# A minibinder against an arginine-bearing strand of an ABM domain

An arginine on a strand of the target, an ABM domain-containing protein from Streptomycetaceae, was the most distinctive residue of this site: it paired with two acidic side chains of the starting minibinder while resting against a binder valine.

Target sequence: MDDARPGEVVVIARWSPSAGRSETIAVLLPELIQQSRAEPGCLGYQAYRPDGADNGDFVLVERYADQSALDAHRNSVHFRTLVLERIVPLLADRHAVVTTVQ

Starting binder sequence: MSKEEKEFLKLADKMVKALDNKDFEAFKKNAKKIAALGFPISAKKEGKLFRLFSPDGKPSASVNPKDPEDKLVLEAKLKHYFKLFREQLKKKR

Co-folded model of the target and the binder:
Amino acid sequence: MDDARPGEVVVIARWSPSAGRSETIAVLLPELIQQSRAEPGCLGYQAYRPDGADNGDFVLVERYADQSALDAHRNSVHFRTLVLERIVPLLADRHAVVTTVQ
Amino acid sequence: MSKEEKEFLKLADKMVKALDNKDFEAFKKNAKKIAALGFPISAKKEGKLFRLFSPDGKPSASVNPKDPEDKLVLEAKLKHYFKLFREQLKKKR
Repeated sequence: MDDARPGEVVVIARWSPSAGRSETIAVLLPELIQQSRAEPGCLGYQAYRPDGADNGDFVLVERYADQSALDAHRNSVHFRTLVLERIVPLLADRHAVVTTVQ
Repeated sequence: MSKEEKEFLKLADKMVKALDNKDFEAFKKNAKKIAALGFPISAKKEGKLFRLFSPDGKPSASVNPKDPEDKLVLEAKLKHYFKLFREQLKKKR
């Protein structure tokens, strides 16, 4: 697995589902991952389960070629339909760090 | 669309504008007005984050005013709350 290159944008996000909603989110992730990876500027999109996450938290690690590529992701049909319209209502909390690789 | 529904949407838009202006007091004030319509959300400031709580008092969103994705998330949450509010109104009729 190649390291991210200087100038790439990496997003690290933690999603904390509302009680009992983790499985519903997990079902949506394969399509979100597939569609995000198909974006020309998306260099990686993975979802992980952090250790000790009994309630089914997710960690997402996303790589984009630059800020324009991240902006395109945020304007995509799959971001709107899967993330904003379906997943966000199922989250109790969400936190993300947007970084530029040095 | 009913008077209450139009008012909810106006207040939600003001919350989004308050976020754009990094104005927590306006954010909180408009959340209280939505609560007065019968959908008791609430807001607290934690550091730079605007915290939103659902009608049952549980955490709903943590919004950094400087993060454009957090604004999209807030808008999505308020749209979802509008759907729930409409369902409440229909039950009363």

All complexes were predicted, and effects on binding were computed from their interfaces rather than measured.

That arginine, Arg94, faced the binder's third helix. Binder Glu69 and Asp70 both formed salt bridges with it, and Glu69 also paired with target Arg74 and lay against target Phe79. Further along the helix, Leu72, Val73, Ala76 and His80 covered a nonpolar target patch of Leu84, Val88 and Pro89. Binder Lys77 hydrogen-bonded to the target backbone at Val88 and Leu91, and Ser62, on the binder's third strand, to target Asp93.

Each candidate carried binder mutations made on the best design so far, the parent sequence.

## The third helix and its surroundings

The first candidate, p.Glu69Gln with p.Asp70Glu, was predicted to impair binding severely. Glutamine removed the charge that had served target Arg74 and Arg94, while glutamate lengthened the other partner of Arg94. Disrupted salt bridges were a plausible cause, but the complex was too uncertain to show new contacts.

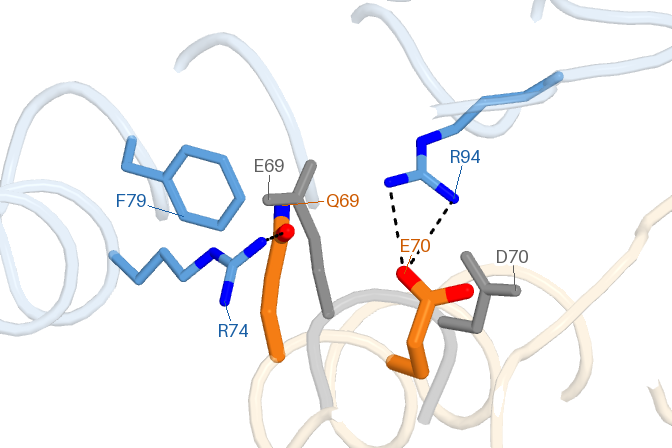
Binder p.Glu69Gln and p.Asp70Glu with target Arg74, Phe79 and Arg94, showing old side chains in gray, new ones in orange and target residues in blue. Throughout, dashed lines are the polar contacts of just the one model drawn; a bond that most other predictions lack is treated as absent in the text.

Combining p.Asp67Val and p.Ala76Ile was expected to reduce affinity greatly. Binder Asp67, in a loop, had only grazed target Arg74, whereas Ala76 had nestled against target Leu84 and Val88. No reliable placement emerged; branched isoleucine may have needed more room than that spot offered.

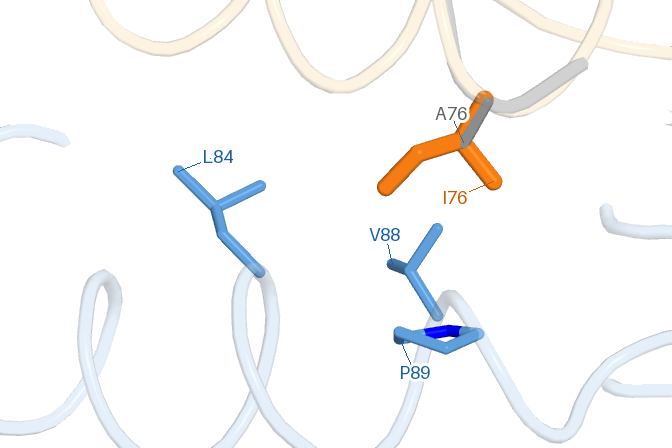
Binder p.Ala76Ile with target Leu84, Val88 and Pro89, the old binder overlaid on the new pose.

With p.Arg51Asn, p.Glu69Gln and p.Ala76Arg, the design was a far poorer predicted binder. Arg51, on the binder's second strand, had merely brushed target Asp93. The helix mutations seemed likelier causes, removing a paired charge and placing a new one at the nonpolar patch, though the resulting contacts were unresolved.

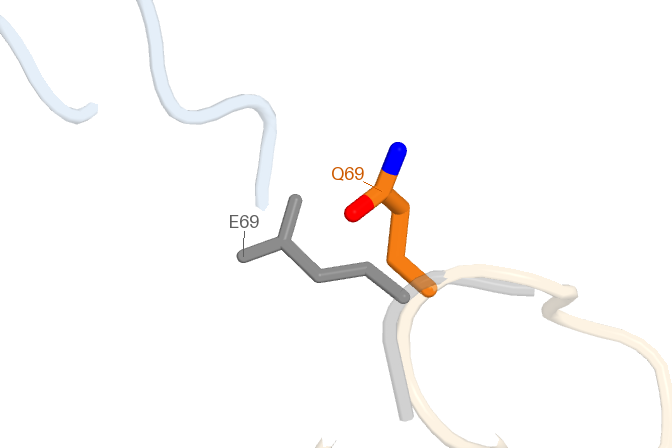
Binder p.Glu69Gln, the old binder overlaid on the new pose, with no target residue near enough to draw.

The set p.Asp67Tyr, p.Asp70Leu and p.Ala76Leu was expected to give a much weaker binder. Leucine could not replace the salt bridge from binder Asp70 to target Arg94, and position 76 again grew bulkier. The added hydrophobic surface found no dependable fit.

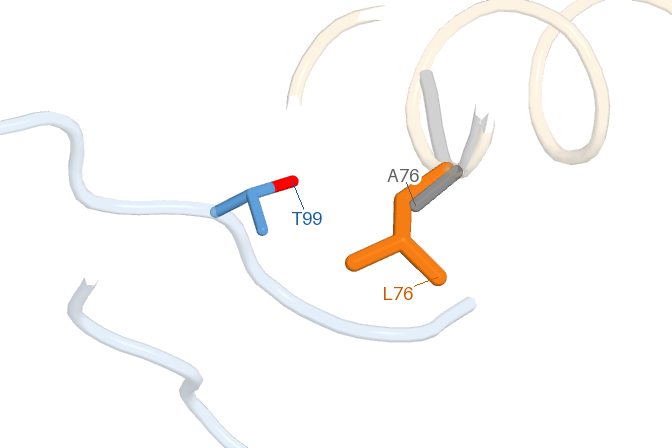
Binder p.Ala76Leu with target Thr99, the old binder overlaid on the new pose.

Next, p.Ser60Phe, p.Leu72Ile and p.His80Trp were predicted to impair binding sharply. Binder Ser60 had skimmed target Leu91 and Ala92, Leu72 had met target Leu84, and His80 had rested on target Pro89. Larger rings and altered branching perhaps spoiled this fit, but the new arrangement was doubtful.

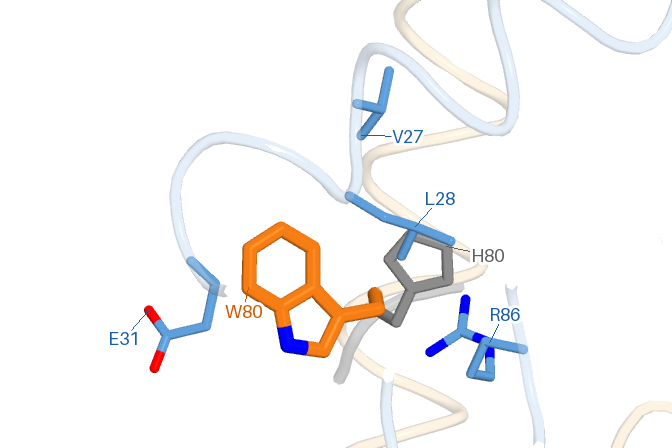
Binder p.His80Trp with target Val27, Leu28, Glu31 and Arg86, the old binder overlaid on the new pose.

Together, p.Arg51Glu, p.Ala76Leu and p.His80Asp made a far poorer predicted binder. They put acids where the binder had faced target Asp93 and Pro89, and enlarged the alanine. Repulsion, charge burial and crowding were all possible, with no trustworthy model to distinguish them.

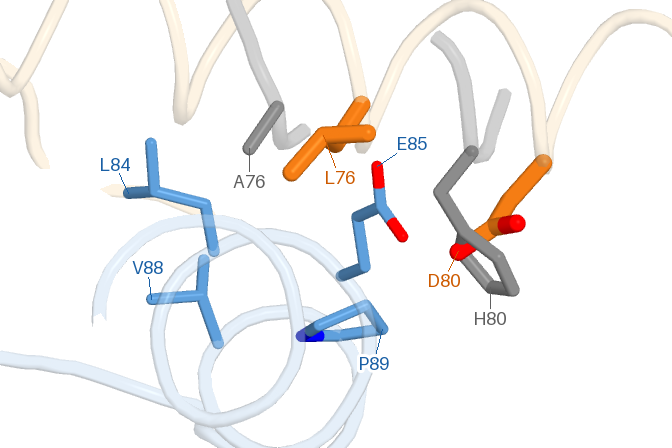
Binder p.Ala76Leu and p.His80Asp with target Leu84, Glu85, Val88 and Pro89.

The pair p.Glu69Gln and p.Val73Ile was expected to reduce affinity. Binder Val73 had sat against target Val88 and Arg94, and isoleucine kept its nonpolar character. The new contacts were uncertain, but the missing charge at position 69 was again a suspect.

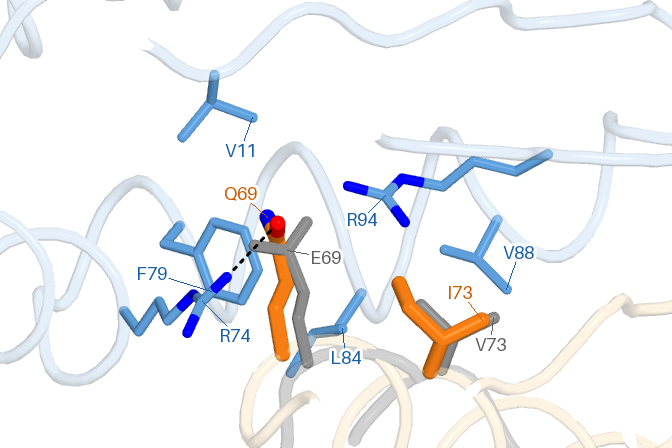
Binder p.Glu69Gln and p.Val73Ile with target residues including Arg74, Phe79, Val88 and Arg94.

## The strands, loops and helix flanks

Introducing p.Pro59Val and p.Ala61Leu was predicted to impair binding. In the binder loop, valine sat more firmly against target Ala92 than proline had, while Leu61 on the third strand, like the alanine before it, only grazed the target. Binder Arg51 gained a salt bridge with target Asp93, but binder Ala76 and Lys77 lost their packing against target Val88, which may have outweighed the gains.

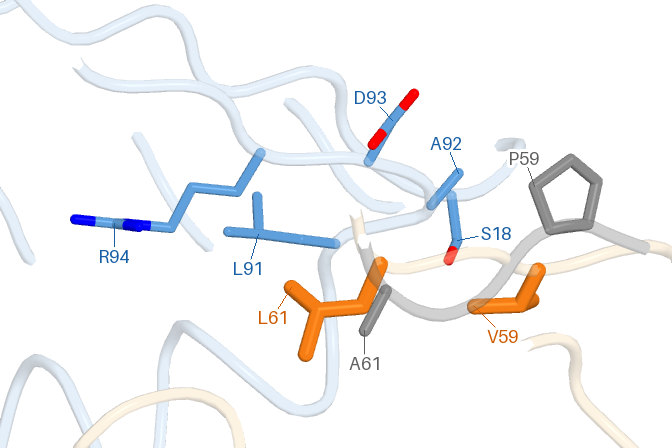
Binder p.Pro59Val and p.Ala61Leu with target Ser18, Leu91, Ala92, Asp93 and Arg94.

The candidate bearing p.Arg51Tyr, p.Ser62Lys and p.Pro68Asp was expected to be a weaker binder. It replaced two neighbours of target Asp93, including the hydrogen-bonding serine, and a helix proline near target Arg74. Both new charges looked complementary, and the uncertain model left the result unexplained.

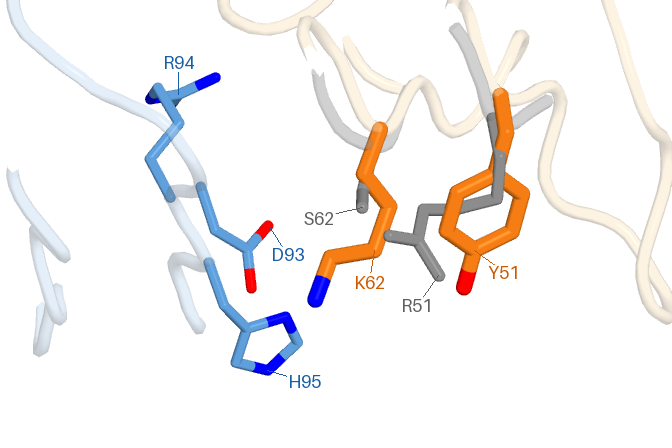
Binder p.Ser62Lys and p.Arg51Tyr with target Asp93, Arg94 and His95.

Mutations p.Lys58Asn, p.His80Lys and p.Leu84Lys were expected to reduce affinity steeply. Neither loop residue Lys58 nor the binder's own Leu84 had consistently touched the target. Losing the histidine ring against target Pro89 was therefore one possible cause, although the binder could not be placed reliably.

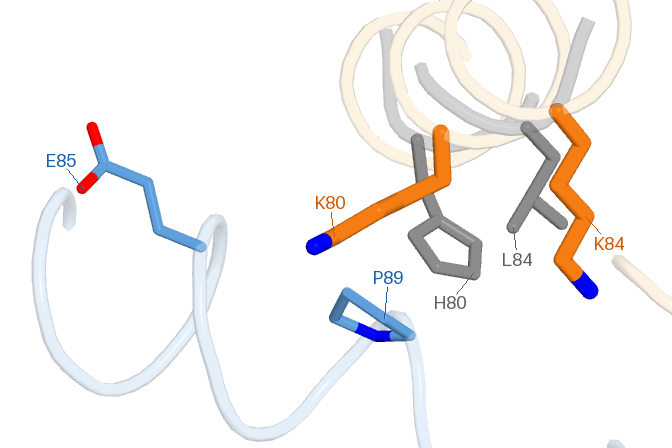
Binder p.His80Lys and p.Leu84Lys with target Glu85 and Pro89.

From p.Arg51His, p.Asp67His and p.Lys79Gly came a much poorer predicted binder. The original residues had touched the target lightly at most, and the new geometry was unclear, so contacts explained little. Glycine might have destabilized the third helix.

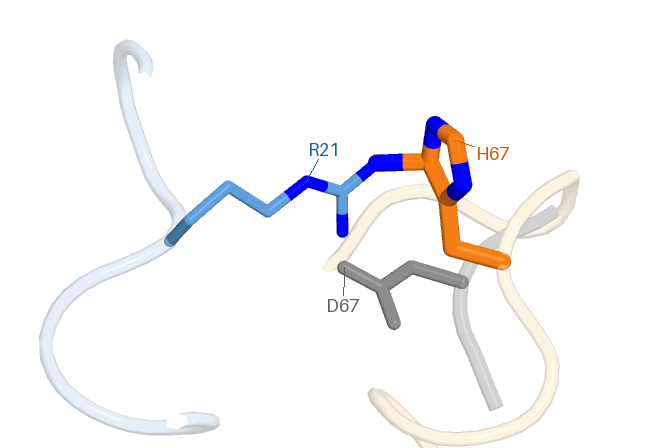
Binder p.Asp67His with target Arg21, the old binder overlaid on the new pose.

The combination of p.Pro59Glu and p.Phe82Arg was predicted to improve binding, and it replaced the starting design as the parent sequence. Where proline had brushed target Ala92, glutamate lay against it and hydrogen-bonded to target Ser18, although binder Ser62 lost its bond to target Asp93. Position 82 on the third helix made no lasting contact before or after, so Glu59 seemed the likelier contributor, without being tested alone.

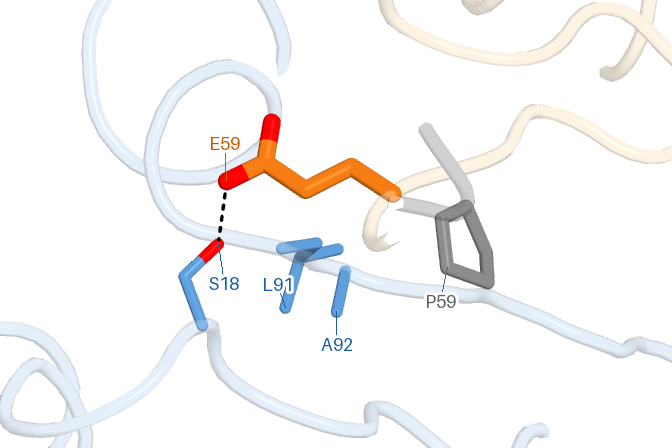
Binder p.Pro59Glu with target Ser18, Leu91 and Ala92.

On that background, p.Ala43Ile, p.Ala76Ser and p.His80Arg were expected to yield a far weaker binder. Position 43, on the binder's first strand, had lacked a regular target partner. The other two mutations made the surface facing target Leu84, Val88 and Pro89 more polar, a plausible mismatch, though no credible complex was obtained.

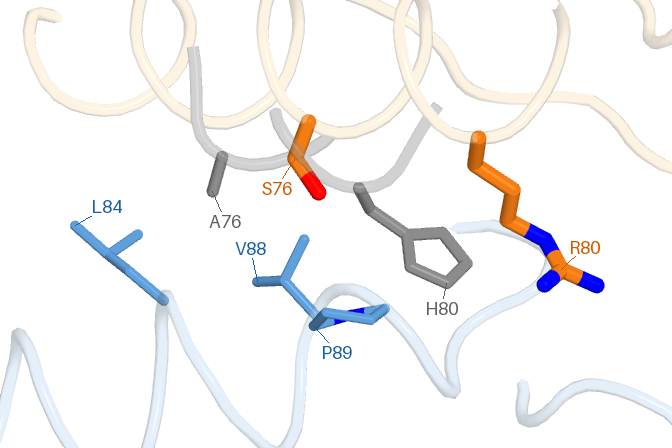
Binder p.Ala76Ser and p.His80Arg with target Leu84, Val88 and Pro89.

Adding p.Ala12Ser, p.Leu49Tyr and p.Pro68Glu produced a better predicted binder, and all three were kept. Binder positions 12, on the first helix, and 49, on the second strand, stayed out of the interface, while Glu68 grazed target Arg74 just as proline had. The contacts did not explain the gain; longer-range attraction to that arginine was one possibility.

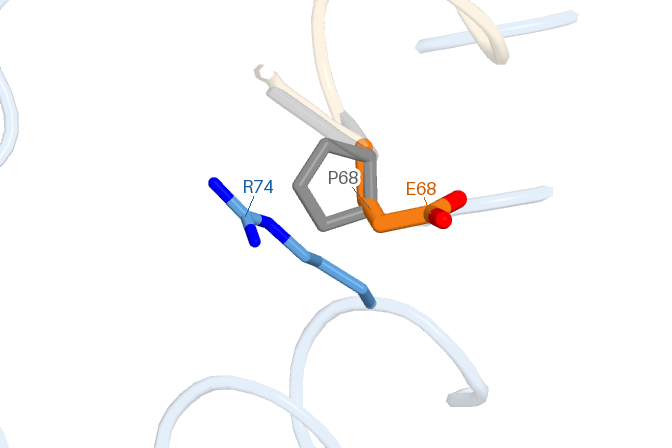
Binder p.Pro68Glu with target Arg74.

## Around the target strand from Ala92 to His95

The mutations p.Glu59Asp and p.Ser62Thr were predicted to impair binding. Binder Asp59 lost the hydrogen bond to target Ser18 and only skimmed Leu91 and Ala92, while position 62 remained marginal. Since aspartate kept the charge but was one methylene shorter, reach probably mattered.

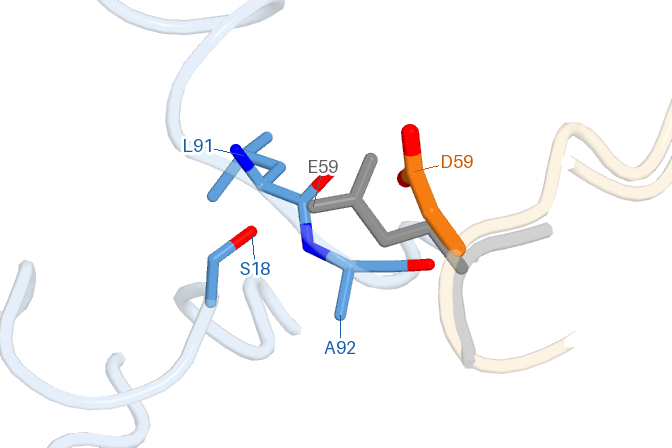
Binder p.Glu59Asp with target Ser18, Leu91 and Ala92.

Pairing p.Ala61Leu with p.Val63Gly was expected to enhance affinity, and both entered the parent sequence. Unlike alanine, binder Leu61 settled against target Asp93 and Arg94, while position 63 stayed out of contact. Binder Arg51 gained a salt bridge to Asp93, although binder Ser60 lost a hydrogen bond to it and Glu69 lost its packing against Arg94. The same leucine had accompanied a loss alongside Val59, so its value apparently depended on its neighbours.

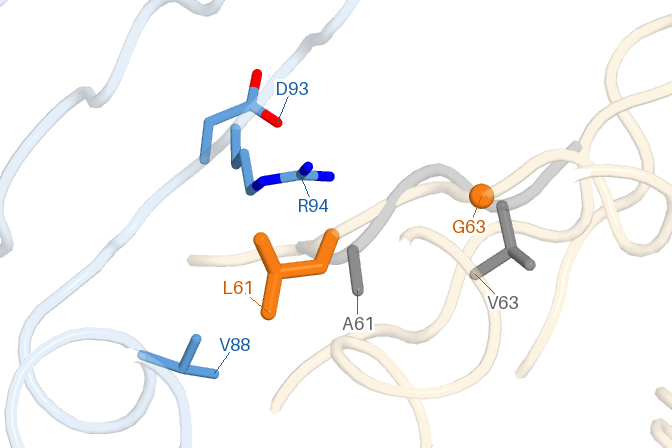
Binder p.Ala61Leu and p.Val63Gly with target Val88, Asp93 and Arg94.

With p.Gly63Phe and p.Lys77Tyr, the candidate was expected to be a much weaker binder. Binder Phe63 found no stable partner. Tyr77 still leaned on target Val88 but lost lysine's hydrogen bonds to the Val88 and Leu91 backbone, and binder Ala76 lost its hold on Val88. A rigid ring presumably could not replace a flexible amine reaching backbone carbonyls.

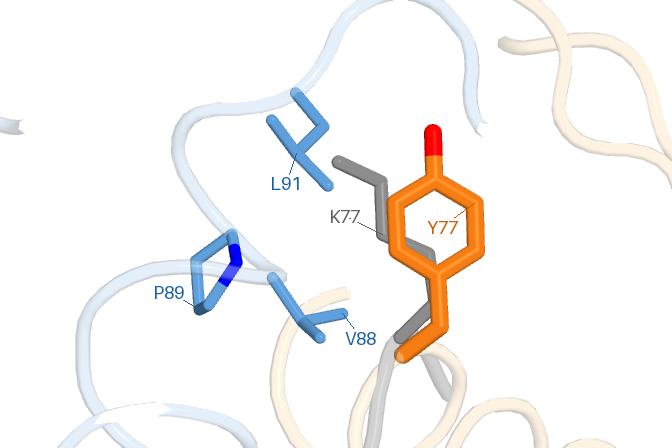
Binder p.Lys77Tyr with target Val88, Pro89 and Leu91.

The trio p.Ser60Arg, p.Glu69Gln and p.Val73Leu was predicted to impair binding greatly. Binder Arg60 kept serine's backbone hydrogen bond with target Ala92 and formed a salt bridge with target Asp93, but binder Arg51 lost its own bridge and Leu61 its packing. Gln69 traded two salt bridges for a hydrogen bond to target Arg74, and Leu73 held target Arg94 but no longer Val88. The new ion pair apparently could not offset these losses.

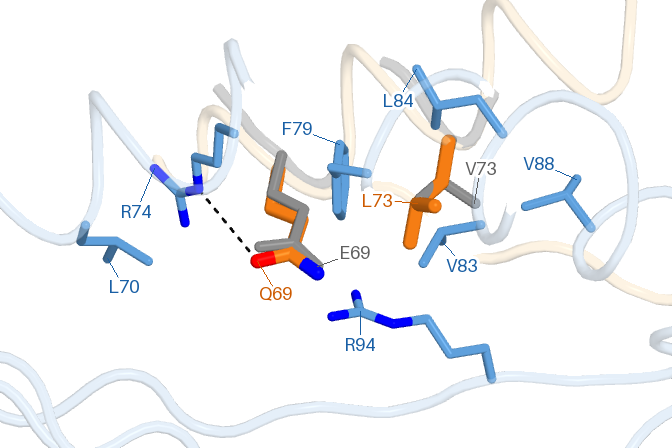
Binder p.Glu69Gln and p.Val73Leu with target residues including Arg74, Phe79, Val88 and Arg94.

## The whole interface

The best design carried p.Ala12Ser, p.Leu49Tyr, p.Pro59Glu, p.Ala61Leu, p.Val63Gly, p.Pro68Glu and p.Phe82Arg. It was a far better predicted binder than the start, with a confidently modelled interface.

Final binder sequence: MSKEEKEFLKLSDKMVKALDNKDFEAFKKNAKKIAALGFPISAKKEGKYFRLFSPDGKESLSGNPKDEEDKLVLEAKLKHYRKLFREQLKKKR

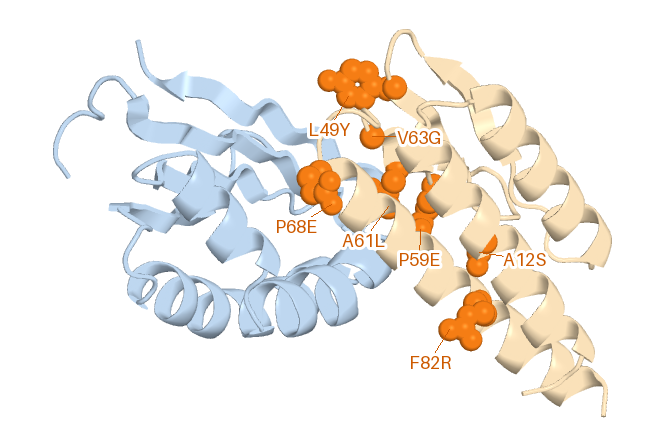
The final complex, with the target pale blue, the binder pale orange and side chains differing from the start as orange spheres.

Because mutations always came in groups, individual preferences remained inferences. The predictions favored an acidic binder cluster of Asp67, Glu69 and Asp70 against target Arg74 and Arg94. Over the nonpolar patch they favored binder Leu72, Val73, a small Ala76 and the His80 ring, with Lys77 bonding to the target backbone. Along the target strand, they favored a binder glutamate at 59 long enough to reach target Ser18, a backbone bond from position 60 to target Ala92, Arg51 paired with target Asp93, and Leu61 in the company of Glu59 and Gly63. They argued against neutralizing binder Glu69, shortening Glu59, adding bulk or polarity at 76, enlarging Val73, and replacing Lys77 or His80.